Mutating a minibinder against an archaeal ferredoxin-type protein

The starting design was a helical minibinder of 91 residues, set against a 4Fe-4S ferredoxin-type domain-containing protein from a Candidatus Bathyarchaeota archaeon.

Starting design: SRAAREFIEEFKEIVRRSSDEDLKELIAKVLIVGKRNGDADMAADNFMLIFKMMGIDDDDLKSRHLSKFKEVVEDGLDEEELKSFLKKYLQ

Target, possibly one domain of the full protein: MSNRLIFKTRTCEVIIDYDKCIAPKCRFTCVKADRLYGRSILKIADGKPVLAVSMDEASRICNECLACEIHCEWSGGKAVKVVVPL

In silico complex, binder last:
């Protein structure tokens, strides 16, 4: 059983592991980071970060800034991982 | 190749300051994606937060690392060379 949000971007894959996510305790730092540095593809629903757009749209508009992962590492539950293919 | 040597020495100094393997991986990913997307300014902003996670307060040290980091993203080191060097951090 997988408790995760997974979506592709142009060159990466973004994974949010809800078992590690501590929202709302982090005050949704990944969603805030996405608004500041990204393209606002994340939103808050039911106390969790979720997609604000379709997976296809997220794939097209994500700027791959990695801010969602880095901010979740800094002040969240380390639940957001961006897989960067080699 | 001068850029590659300078990057290697700067990267060794940065990663030596942390025993946290997750932070080393974050640095490597920020470098590769910054190089891939041609966006040194965004990569530098992300790197600043990583410095904060490492506890670095020295403004001169931060400025030097940031300047060199931007230079690596903008310089002629190609993405494949960068990936090869960073391979152990991007499992």
């Amino acid at each position: 059983m997988s408790n995760r949000l997974i979506f592709k971007t142009r060159t990466c894959e973004v994974i949010i592991d809800y078992d590690k996510c501590i929202a709302p305790k982090c005050r949704f730092t990944c969603v805030k980071a996405d608004r500041l540095y990204g393209r606002s593809i994340l939103k808050i629903a039911d106390g969790k970060p979720v997609l604000a757009v379709s997976m296809d749209e997220a794939s097209r508009i994500c700027n791959e800034c990695l801010a969602c992962e880095i901010h979740c590492e800094w002040s969240g539950g380390k639940a957001v991982k961006v897989v960067v293919p080699l | 190749s001068r850029a590659a040597r300078e990057f290697i020495e700067e990267f060794k100094e940065i990663v030596r300051r942390s025993s946290d393997e997750d932070l080393k991986e974050l640095i490597a990913k920020v470098l590769i994606v910054g190089k891939r997307n041609g966006d040194a300014d965004m990569a530098a902003d992300n790197f600043m937060l990583i410095f904060k996670m490492m506890g670095i307060d020295d403004d001169d040290l931060k400025s030097r690392h940031l300047s060199k980091f931007k230079e690596v993203v903008e310089d002629g080191l190609d993405e494949e060379e960068l990936k090869s060097f960073l391979k152990k951090y991007l499992q």

The binder met the target mainly through helices 2 and 3. On helix 2, L26 and K29 faced target E69, V33 lay against target E64, L66 and V84, and R36 and N37 made hydrogen bonds to target loops. On helix 3, M42 and N46 sat by target C65, while L49 and M53 covered the target helix bearing I70 and W74. Every structure here, like every effect on binding, came from computer prediction rather than measurement.

Step 1. L49A shortened a helix 3 leucine that rested against target I70, H71 and W74. The mutation was predicted to impair binding, and the starting design remained the current lead. The variant could not be placed reliably on the target, so its contacts were unknown. A lone methyl group was probably too small to cover this largely nonpolar patch.

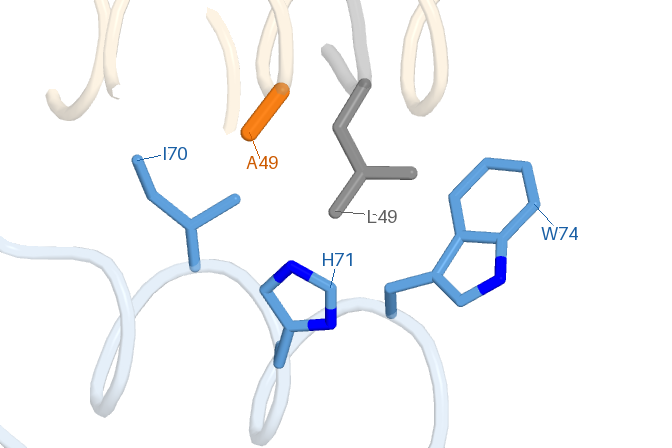
Binder mutation L49A beside target I70, H71 and W74, with the old side chain in gray, the new one in orange and target residues in blue. In every panel, a dashed line is a polar contact in that particular model; a bond that most other predictions lack is treated as absent in the text.

Step 2. R36Y replaced the helix 2 arginine that lay against target T11 and hydrogen-bonded to both T11 and the backbone of P85. This variant came out far behind in the prediction and was dropped. No dependable binding arrangement emerged. Tyrosine may have lacked the flexible reach and multiple hydrogen-bond donors that suited arginine to these loops.

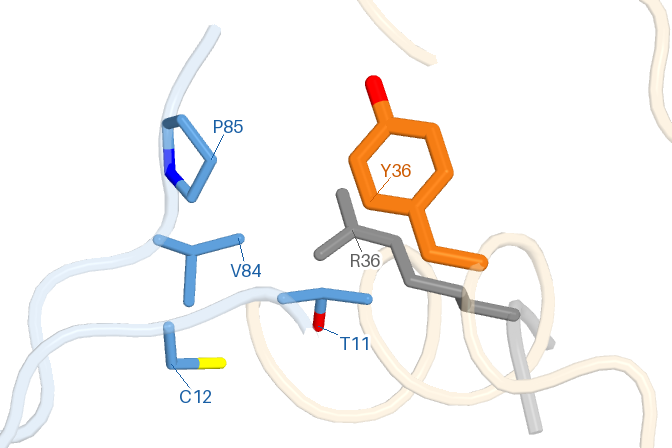
Binder mutation R36Y with target T11, C12, V84 and P85.

Step 3. L49V put a compact, branched side chain in place of the leucine touching target I70, H71 and W74. The modelled interaction got stronger, and this variant became the current lead. V49 kept I70 and W74 but released H71, while binder M42 gained contact with target Y37. Valine perhaps let the helix settle better while retaining nonpolar coverage that alanine could not supply.

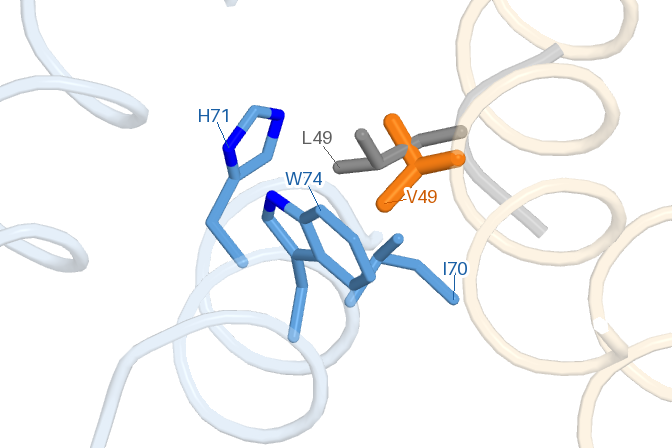
Binder mutation L49V with target I70, H71 and W74.

Step 4. D45H changed a helix 3 aspartate that only grazed target Y37. The mutation was predicted to be harmless but no real help, and it was not kept. The histidine leaned against Y37 and hydrogen-bonded to target H71. These added contacts brought no evident benefit, possibly because burying a polar ring cost about as much as they returned.

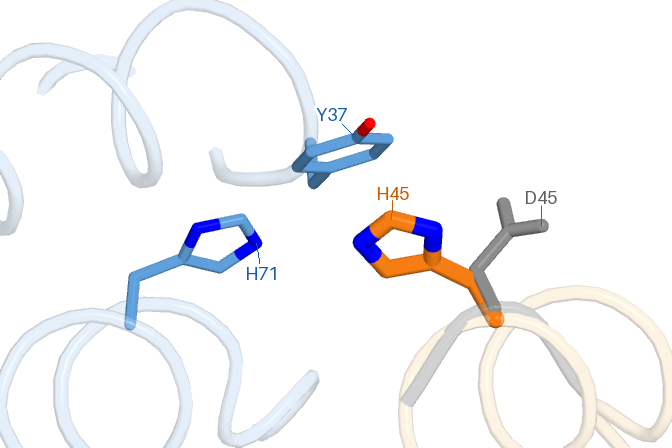
Binder mutation D45H with target Y37 and H71.

Step 5. R36L substituted leucine for the arginine, which in the current lead touched target T11 and hydrogen-bonded to it. The change was expected to reduce affinity greatly and was discarded. The binder's position on the target became uncertain. Leucine's side chain cannot form hydrogen bonds, which again suggested that this site favored a long, polar residue.

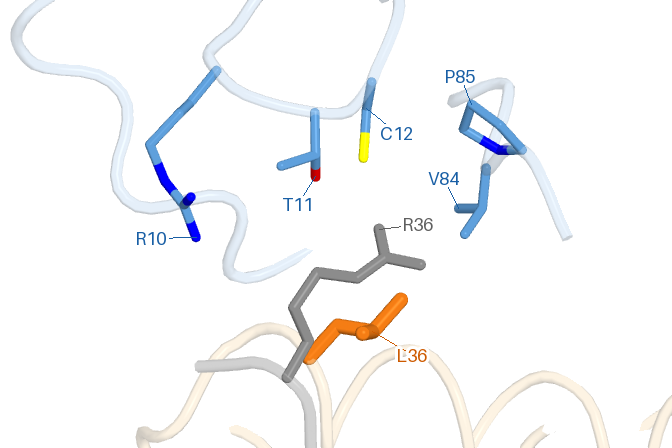
Binder mutation R36L, laid onto the earlier design's pose, with target R10, T11, C12, V84 and P85.

Step 6. K83I altered a helix 5 lysine that lay against L86, the last residue of the target chain. The variant came out behind in the prediction, leaving the current lead in place. Isoleucine still touched L86, but binder R36 lost its hydrogen bond to target T11. A more hydrophobic partner for L86 apparently did not make up for the loss of lysine, which is charged and better suited to a helix.

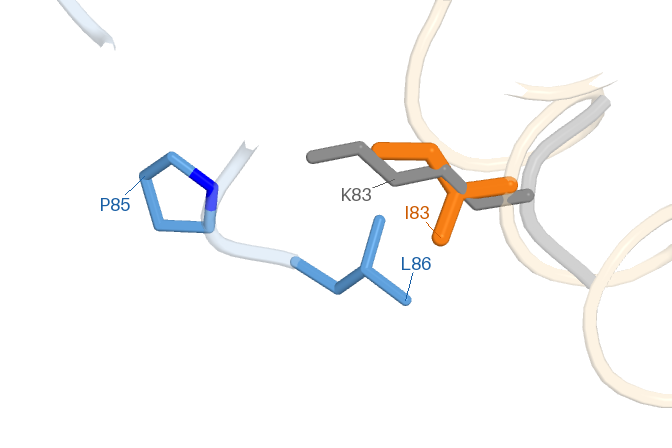
Binder mutation K83I with target P85 and L86.

Step 7. I50F introduced an aromatic ring on helix 3, where isoleucine had contacted target I70. The modelled interaction got much weaker, so isoleucine stayed. F50 also reached I70, but the contact between binder M42 and target Y37 disappeared. The larger, rigid ring may have disturbed the seating of helix 3, although that loss alone hardly explained so large an effect.

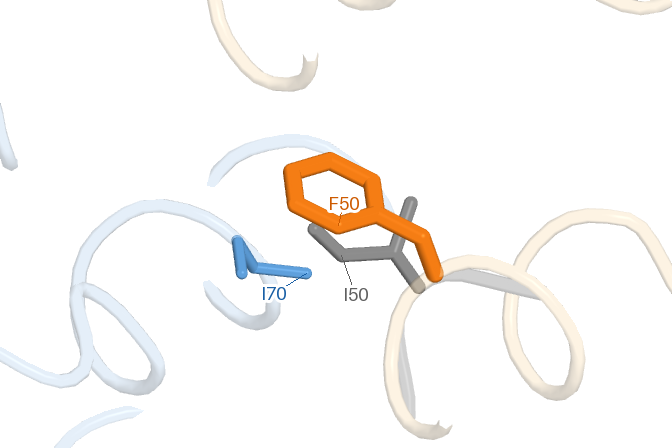
Binder mutation I50F with target I70, the old binder laid onto the new pose.

Step 8. V30Y enlarged a helix 2 valine that also touched target I70. It was predicted to be very harmful and was not carried forward. The tyrosine contacted target L66 as well as I70, and binder K29 reached L66 too. On helix 3, however, M42 parted from target Y37 and N46 from target I70, suggesting that the ring had wedged the neighboring helix away.

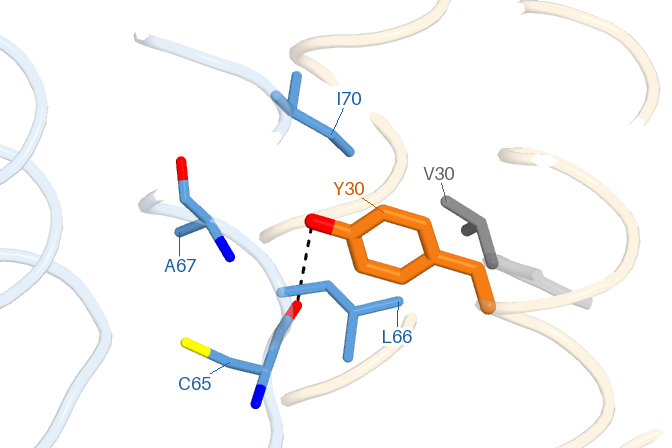
Binder mutation V30Y with target C65, L66, A67 and I70.

Step 9. V30F replaced the same valine, next to target I70, with a ring lacking the hydroxyl. Binding was predicted to be severely impaired, and valine was retained. F30 touched target C65, L66 and I70, but the whole binder shifted. Despite new contacts elsewhere, binder L26 left target E69 and E73, and binder V33 left target L66. Both aromatic variants thus pointed to bulk as the likely problem.

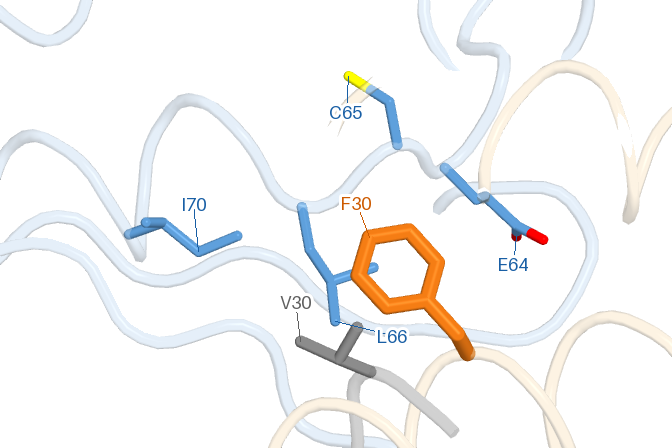
Binder mutation V30F with target E64, C65, L66 and I70.

Step 10. N46W exchanged a helix 3 asparagine that touched target I70 and hydrogen-bonded to the backbone of C65. The variant came out about level in the prediction, and the current lead stood. Tryptophan preserved the backbone bond and spread across target Y37, A67, I70 and H71, while binder D22 formed a salt bridge with target K81. Losses on helix 2 may have cancelled these gains, since V33 no longer touched target E64 or V84, and R36 no longer nestled against T11.

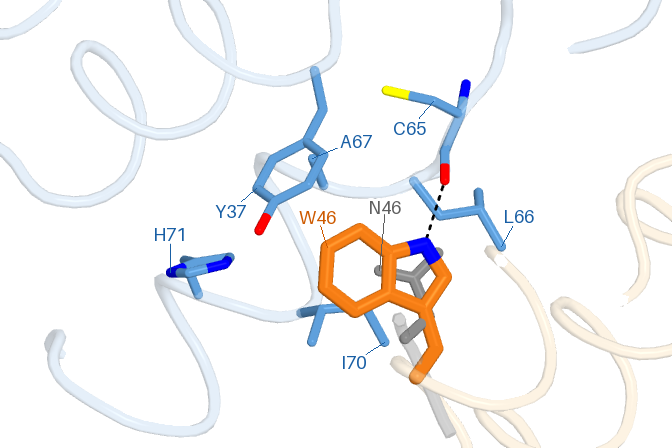
Binder mutation N46W with target Y37, C65, A67, I70 and H71.

Step 11. K29N replaced a helix 2 lysine that formed a salt bridge with target E69, hydrogen-bonded to the backbone of V82 and lay along V84. The mutation was expected to reduce affinity and was set aside. Asparagine maintained the V82 and V84 contacts but, being neutral, could not keep the salt bridge. A new one between binder E25 and target K81 apparently did not compensate.

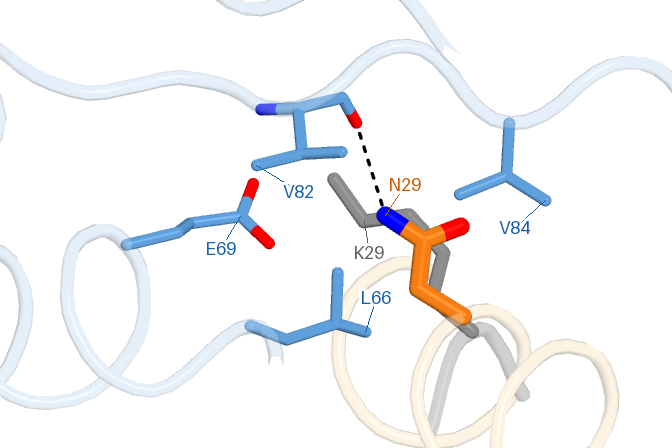
Binder mutation K29N with target L66, E69, V82 and V84.

Step 12. H65F changed a histidine on binder helix 4 that had no consistent contact with the target. It was predicted to improve binding, making L49V/H65F the current lead. The phenylalanine did not engage the target either. Binder N37 traded a hydrogen bond to target R10 for one to the backbone of N63, while binder V33 and K83 drew back from target E64 and L86, respectively. These changes did not explain the gain, though better packing within the binder was one possibility.

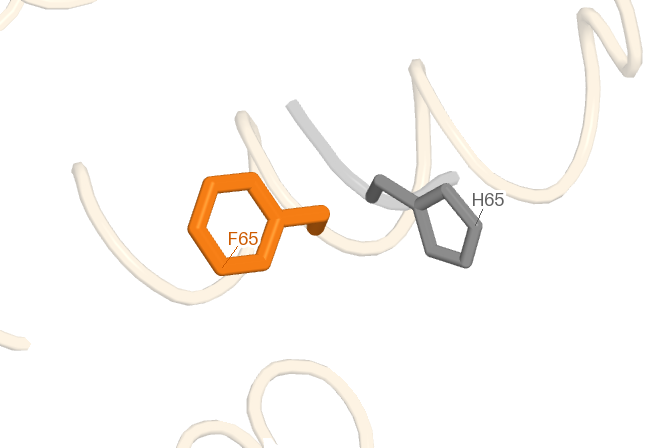
Binder mutation H65F, with no target residue near enough to be drawn.

Step 13. K35Q removed the charge from a helix 2 lysine with no lasting target contact. The modelled interaction got weaker, and the mutation was left out. Glutamine likewise stayed clear of the target, while binder V33 regained target E64 and binder R36 regained its bond to the P85 backbone. The contacts offered no explanation, but the charge may have mattered to the binder's fold or to longer-range attraction.

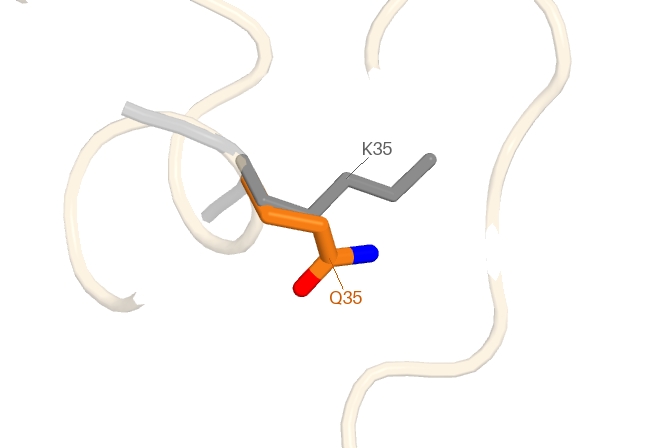
Binder mutation K35Q, with no target residue close enough to appear.

Step 14. R36Y was now made in the L49V/H65F design, where the arginine still rested on target T11 and hydrogen-bonded to it. It came out behind in the prediction, so arginine remained. This time the tyrosine could be placed, touching target R10 and T11 and hydrogen-bonding to R10. Binder V33 picked up target E64, but binder V30 lost I70 and M42 lost Y37. Accommodating the ring at the loop seemed to compromise the fit elsewhere.

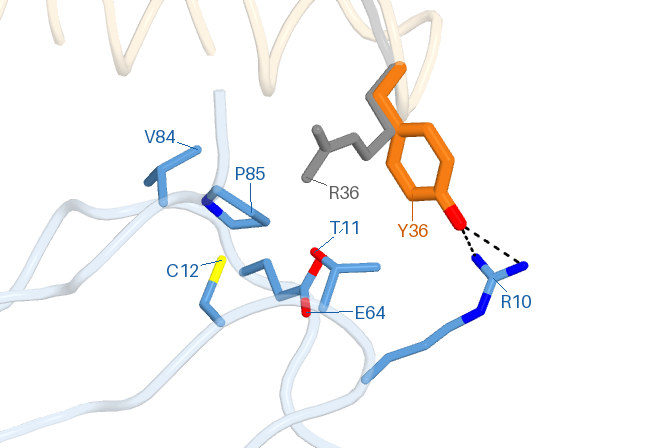
Binder mutation R36Y with target R10, T11, C12, E64, V84 and P85.

Step 15. K83V replaced the helix 5 lysine, which by now only brushed target P85 and L86. The mutation was predicted to be harmful and was not adopted. Valine sat against L86 and helix 2 gained contacts with target E64 and P85, but binder N37 lost its bond to the N63 backbone. As with isoleucine, the cost may have come from removing a charge or placing a beta-branched residue in this helix.

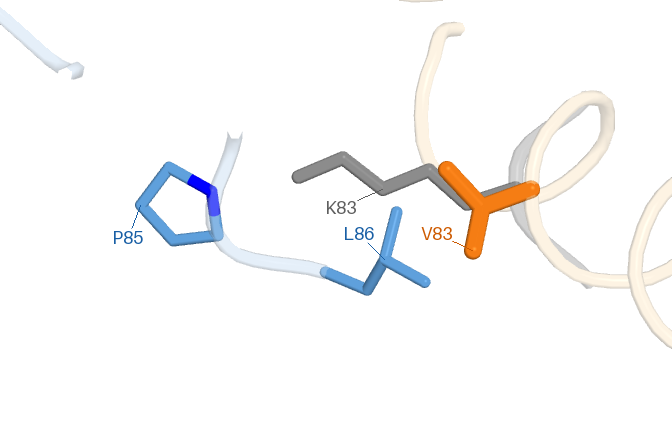
Binder mutation K83V with target P85 and L86.

Step 16. N46Q added a methylene group to the asparagine that touched target I70 and bonded to the C65 backbone. The change was expected to enhance affinity, and N46Q/L49V/H65F became the current lead. Glutamine gave up the backbone bond and lay across target Y37, A67 and I70. Among other adjustments, binder M42 left Y37, V30 moved from target I70 to L66, and I32 reached target V84. The extra length probably fitted this surface without tryptophan's bulk.

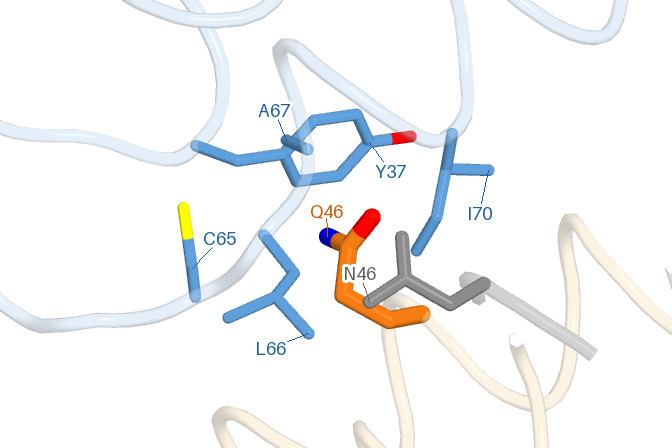
Binder mutation N46Q with target Y37, C65, L66, A67 and I70.

Step 17. Q46M swapped that glutamine, in contact with target Y37, A67 and I70, for a nonpolar residue of similar length. It was predicted to impair binding, and glutamine was kept. Methionine touched the same residues, but binder V30 lost target L66, and binder M42 lost target N63 and E64. Length alone therefore seemed insufficient, and the polar amide may have helped position the helix.

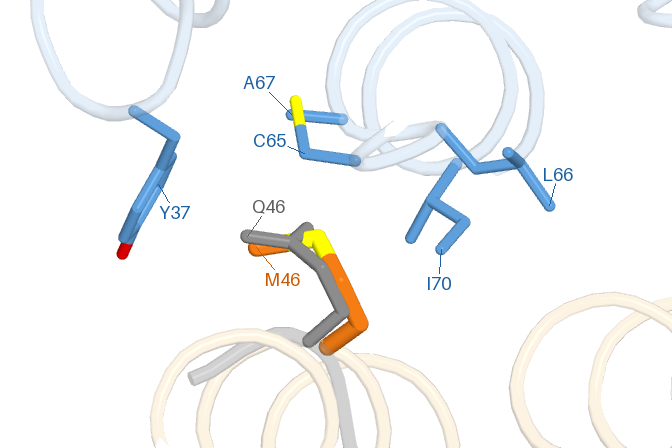
Binder mutation Q46M with target Y37, C65, L66, A67 and I70.

The best design overall was N46Q/L49V/H65F, which came out far ahead of the start in the prediction and had a confidently modelled interface.

Final design: SRAAREFIEEFKEIVRRSSDEDLKELIAKVLIVGKRNGDADMAADQFMVIFKMMGIDDDDLKSRFLSKFKEVVEDGLDEEELKSFLKKYLQ

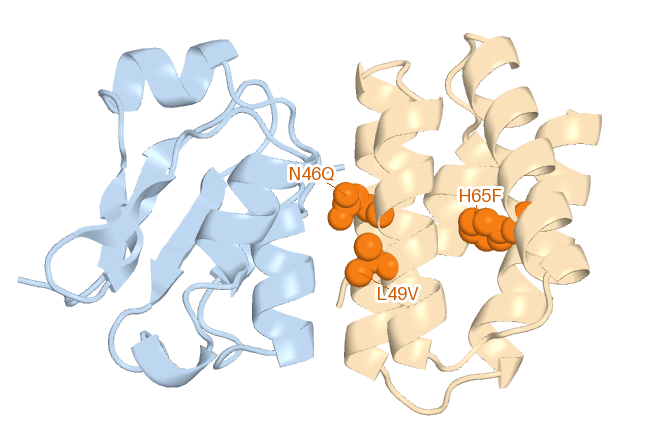
The whole final complex, with the target in pale blue, the binder in pale orange and the side chains of N46Q/L49V/H65F as orange spheres.

The predictions favored a binder that covered the target's nonpolar surface around L66, A67, I70 and W74 with moderately sized side chains. Valine did best of those tried at binder position 49, glutamine at 46 extended the coverage to target Y37, and V30 and I50 were strongly preferred to aromatic rings. Binder L26, I32, V33, M42 and M53 completed this face, and K87 and L90 met target L86, though none of these was varied.

Around that surface, the predictions favored long, positively charged residues, with binder K29 pairing with target E69 and binder R36 bonding to target T11 and the P85 backbone. Farther out, they preferred phenylalanine at binder position 65 and lysine at 35 and 83. The changes to avoid were rings at 30 or 50, trimming 49 to alanine, methionine at 46, and neutral replacements for those lysines or, above all, for R36. Extra contacts at a single position were a poor guide to predicted affinity, which seemed to depend on helices 2 and 3 fitting the target together.